The target was a calponin-homology (CH) domain-containing protein from Euteleostomi.

Target sequence: MTQEEEWDRDLLLDPAWEKQQRKTFTAWCNSHLRKAGTQIENIEEDFRNGLKLMLLLEVISGERLPKPDRGKMRFHKIANVNKALDYIASKGVKLVSIGAEEIVDGNVKMTLGMIWTIILRFAIQDISVEGNSNATMLNS

Starting nanobody, numbered sequentially: EVQLVESGGGLVQAGGSLRLSCAASGSISDIFMEGWYRQAPGKQRVVVASILSDGFIMYSNSVKGRFTISRDNAKNTVYLQMNSLKPEDTAVYYCWLLKLDSPAYWGQGTQVTVSS

All structures and outcomes here came from computational prediction, and none was measured at the bench.

## Round 1: CDR2 positions 56 and 59

F56L+Y59F was expected to make little difference, so the starting design remained the reference, the design to which further changes were applied. Leucine covered the same target residues as phenylalanine had: L11, W17 and Q21. Binder position 59 gained a backbone hydrogen bond with target D8, to no evident benefit.

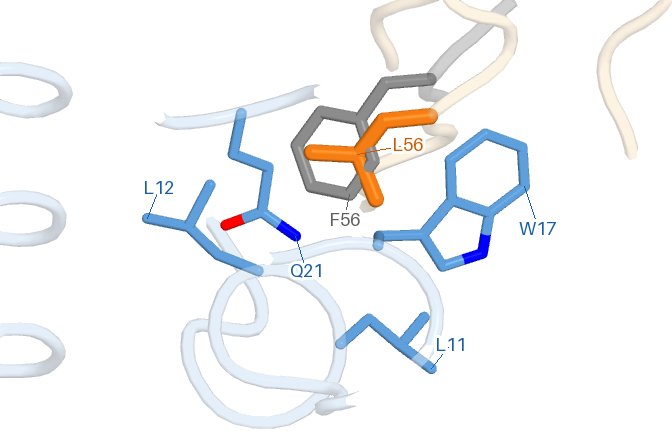
F56L beside target L11, W17 and Q21, with the old side chain gray, the new one orange and target residues blue. Here and below, any dashes link polar atoms that lie close in one sampled model; the description keeps to bonds found in a majority of the models.

## Round 2: CDR1 and CDR3

M33T+W96L+D101H was expected to hurt badly. In the reference, binder M33 lay against target W116 and I119, W96 against I124, and D101 against S31. The variant could not be placed reliably, so lost hydrophobic contact was only a possible cause.

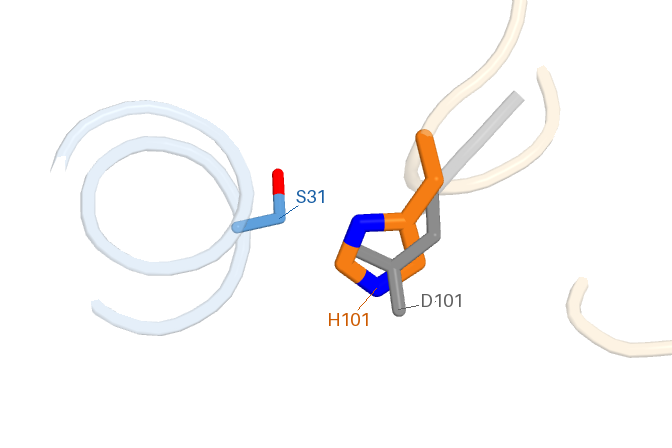
D101H beside target S31.

## Round 3: CDR2 positions 54 and 58

D54Y+M58V was expected to help greatly and became the reference. The aspartate had hydrogen-bonded to target Q20, Q21 and T24. Tyrosine instead rested against those residues and reached W17, suggesting that this helix face suited a broad ring. Valine kept the methionine's contact with target W116 but lost W7.

In the binder's framework, R45 and V47 took over from Y37 around target I124 and Q125. Neither change was tried alone, so the credit belonged to the pair.

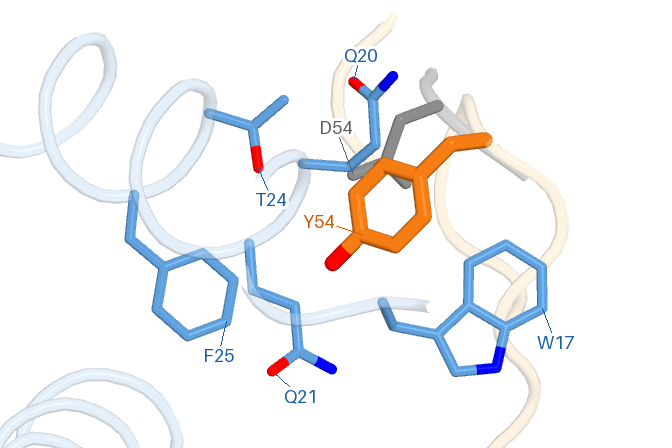
D54Y with target W17, Q20, Q21 and T24.

## Round 4: Three aromatic positions

Y54V+F56L+W96F was expected to hurt. Valine lost the tyrosine's contacts with target Q21 and T24, while leucine gave up target L11 and L12 and picked up Q21. Binder F96 still met target I124. Thinner coverage by CDR2 was a plausible cause.

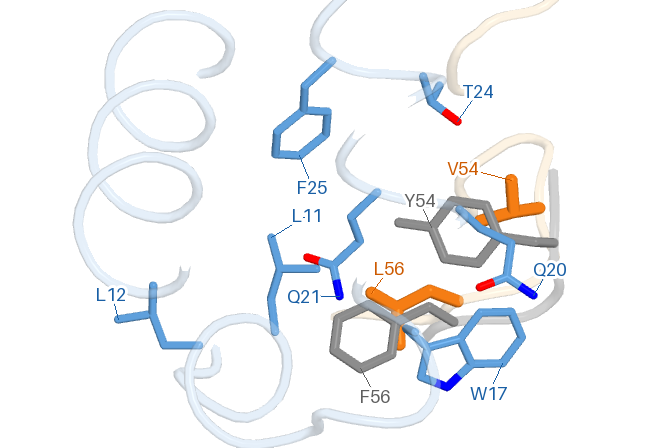
Y54V and F56L near target L11, W17, Q21 and T24.

## Round 5: A change in each CDR

The expected effect of M33A+F56Y+D101S was roughly neutral, and it was not carried forward. Alanine lost the methionine's contacts with target W116 and I119, while tyrosine added a hydrogen bond to the backbone of target D10. Binder position 101 only grazed target S31 before and after. Losses and gains may have cancelled.

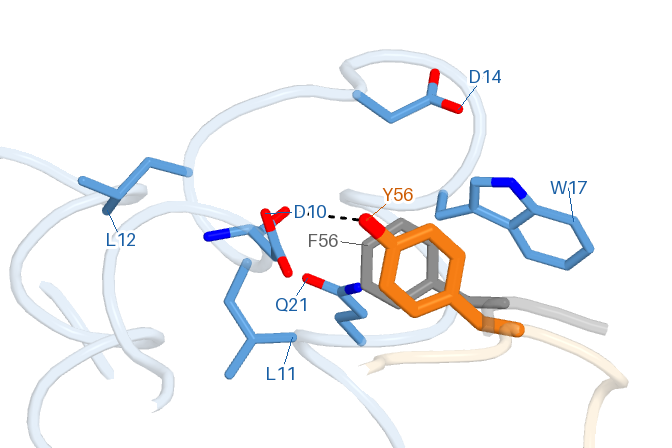
F56Y near target D10, L11 and W17.

## Round 6: Positions 56, 96 and 101

F56W+W96M+D101Y was expected to hurt severely. Binder F56 had sat against target L11, L12 and W17, and binder W96 against target I124. With no dependable model of the new complex, the loss could not be traced to one change.

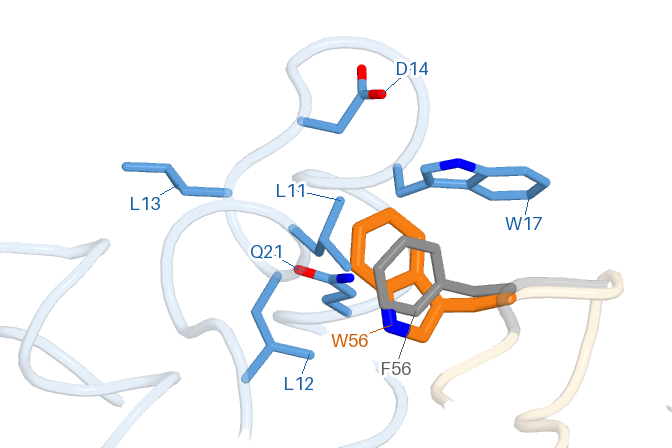
F56W overlaid on the reference pose, near target L11, L12 and W17.

## Round 7: Positions 54, 55 and 100

Together, Y54G+G55D+L100D was expected to hurt a great deal. It removed the ring covering the target helix from W17 to T24, placed a charge near target W17, and swapped the leucine on target A27 and W28 for an acid. Any of these could have spoiled nonpolar packing, but the variant's placement was uncertain.

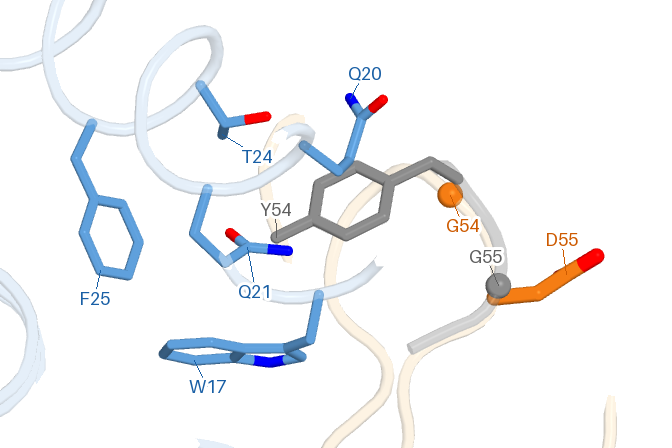
Y54G and G55D with target W17, Q20, Q21 and T24.

## Round 8: CDR3 positions 98 and 104

Two larger side chains, L98F+A104W, were expected to hurt considerably. The leucine had fitted against target A123 and I124, whereas phenylalanine merely brushed W28. Tryptophan reached target I127, but binder V47 lost its backbone hydrogen bond to target Q125. The rings may have been too bulky for this patch.

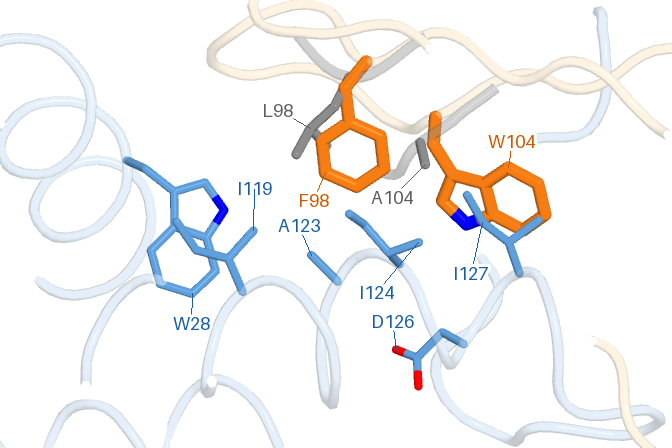
L98F and A104W near target W28, A123, I124 and I127.

## Round 9: Neighbors in CDR2

Y54H+G55E was expected to hurt badly. The binder shifted, neither new residue held a steady contact, and its framework contacts from R45 and V47 to target I124 and Q125 were lost. The loop may have needed glycine's flexibility or small size, though the histidine could also have contributed.

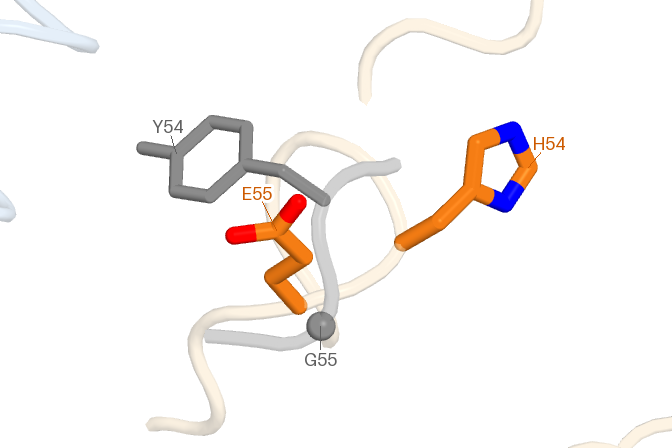
Y54H and G55E, with the old binder overlaid on the new pose and no target residue close enough to draw.

## Round 10: Positions 52, 96 and 98

The combination L52T+W96F+L98N was expected to hurt severely. Binder L52 had touched target F25 and W116, while binder W96 and L98 converged on target I124. No trustworthy pose emerged, but polar replacements for the leucines probably suited these hydrophobic surfaces poorly.

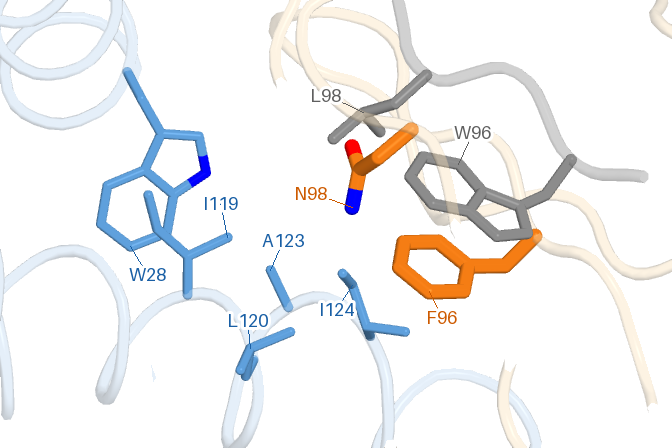
L98N and W96F near target L120, A123 and I124.

## Round 11: Positions 54, 98 and 100

Y54F+L98N+L100G was expected to hurt greatly. Binder position 54 kept its ring, but the leucines facing target A123 and I124 and target A27 and W28 were both gone. Their loss seemed the likelier cause, although the new contacts could not be resolved.

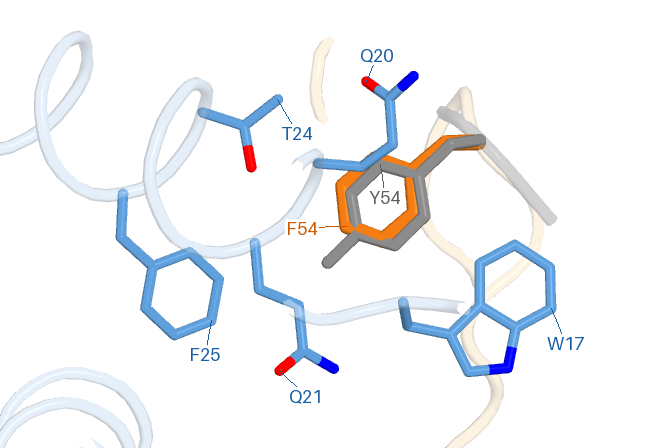
Y54F overlaid on the reference pose, beside target W17, Q20, Q21 and T24.

## Round 12: Positions 32 and 55

With F32S+G55R, the changes were expected to hurt sharply. Binder F32 had nestled among target T24, F25, W28 and I119, a hollow that serine could hardly fill. Arginine added bulk and charge near target W17. The complex was too uncertain to separate these explanations.

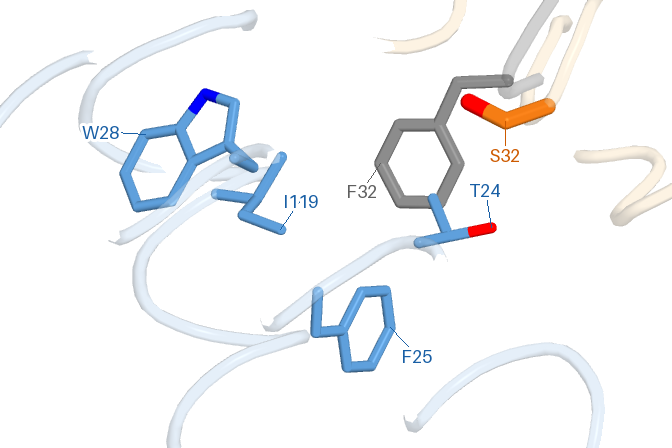
F32S with target T24, F25, W28 and I119.

## Round 13: Positions 32, 33 and 101

F32T+M33A+D101T was expected to hurt. Binder T32 kept only target T24, binder A33 kept only target W116, and the pose moved. Since M33A and another change at 101 had been tolerated within round 5, losing the ring at 32 was the leading suspect.

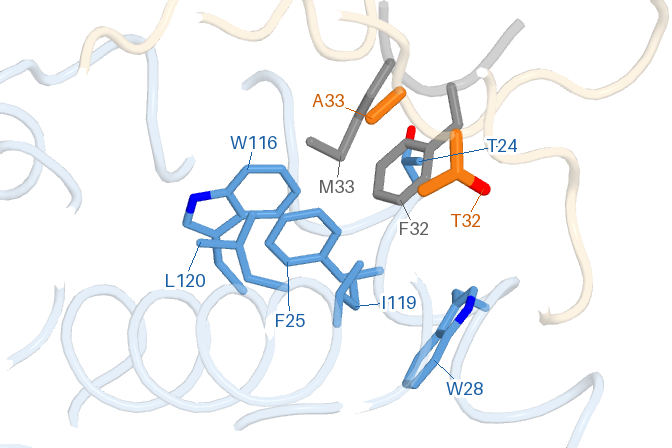
F32T and M33A near target T24, F25, W28, W116 and I119.

## Round 14: Lysine, isoleucine and glutamate

Y54K+L98I+L100E was expected to hurt badly. Charges replaced the ring on target W17 and the leucine on target W28, while isoleucine altered the side chain's shape beside target I124. The cost of burying charge offered one explanation, with no reliable structure to check it against.

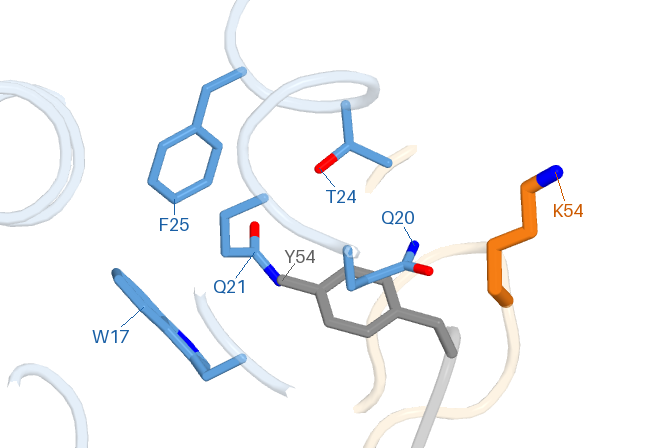
Y54K with target W17, Q20, Q21 and T24.

## Round 15: Positions 54, 56 and 98

As a set, Y54H+F56W+L98A was expected to hurt severely. Histidine retained the tyrosine's partners and hydrogen-bonded to target T24, and tryptophan met target W17, Q21 and W116. Alanine, however, lost target A123 and I124, and the binder shifted. The CDR2 contacts apparently could not make up for this.

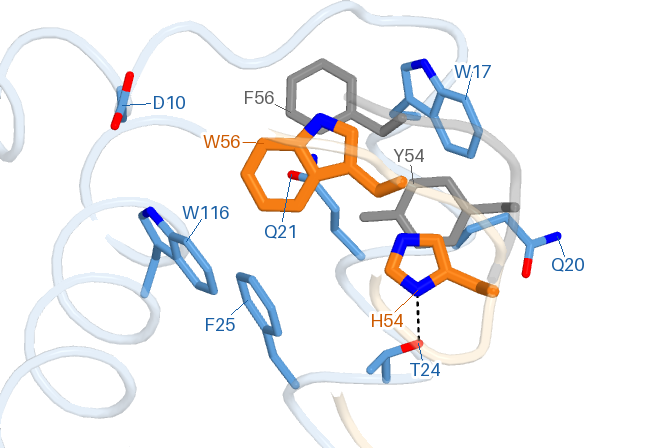
Y54H and F56W near target W17, Q21, T24 and W116.

## Round 16: Positions 56, 103 and 104

F56Y+P103T+A104L was expected to help greatly, and the result replaced the round 3 design as the reference. Tyrosine hydrogen-bonded to the backbone of target L11. Leucine settled against target I124 and I127, where alanine had made only glancing contact with A123 and I124. Threonine just reached target A135 and T136.

Binder S102 also gained a hydrogen bond to target W28, perhaps because removing proline let CDR3 rearrange. F56Y had appeared in a neutral set in round 5, which hinted at a role for the CDR3 changes without isolating it.

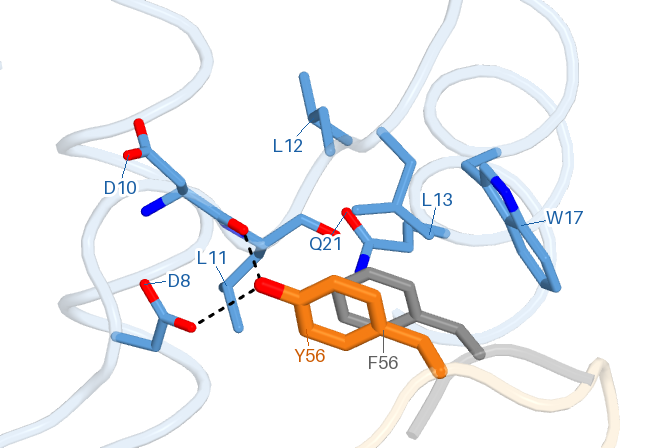
F56Y near target D10, L11, L12 and W17.

## Round 17: Positions 55 and 103

Against the new reference, G55S+T103Y was expected to hurt badly. Binder G55 had only skimmed target W17, as had binder T103 with target A135 and T136, and the variant had no credible pose. The contacts did not explain the result, though altered loop shape might.

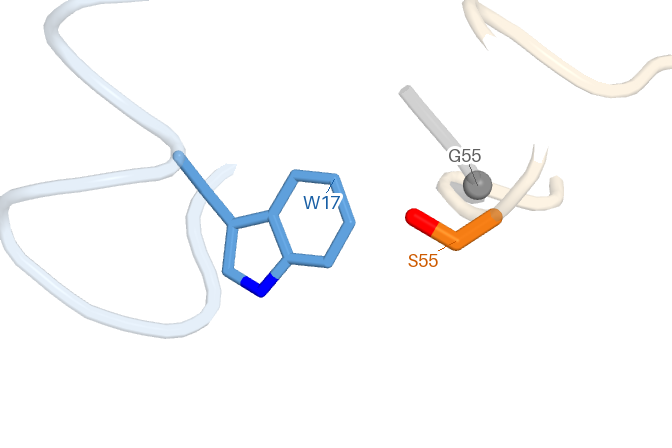
G55S beside target W17.

## The best design and what the predictions favored

The best design came from round 16 and carried D54Y+F56Y+M58V+P103T+A104L, changes that together were expected to help greatly relative to the start.

Final sequence: EVQLVESGGGLVQAGGSLRLSCAASGSISDIFMEGWYRQAPGKQRVVVASILSYGYIVYSNSVKGRFTISRDNAKNTVYLQMNSLKPEDTAVYYCWLLKLDSTLYWGQGTQVTVSS

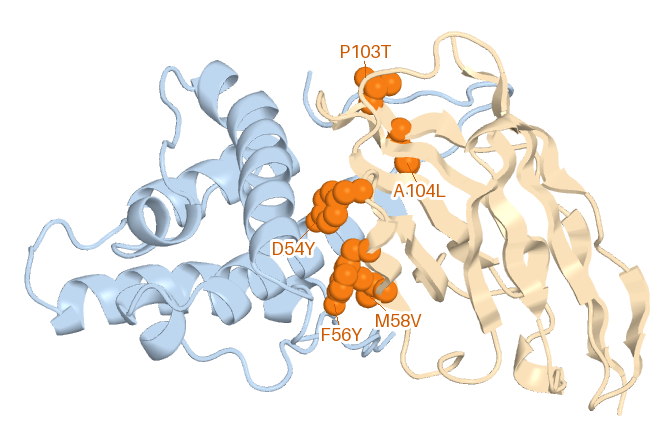
The final complex, with the target pale blue, the binder pale orange and side chains that differ from the start as orange spheres.

The predictions favored broad hydrophobic and aromatic cover of the target's helices. Binder F32 filled the site around target F25, W28 and I119, and binder Y54 lay along the helix from target W17 to T24. Binder M33, L52 and V58 gathered around target W116, while binder V47, W96, L98 and L104 surrounded target I124. Binder position 56 appeared more tolerant, with tyrosine offering both packing and a hydrogen bond to the target backbone.

The predictions disfavored small polar residues at binder position 32, small or charged ones at 54 and 100, and every design that replaced G55, W96 or L98. Because all changes came in combinations, these preferences for single positions remained inferences.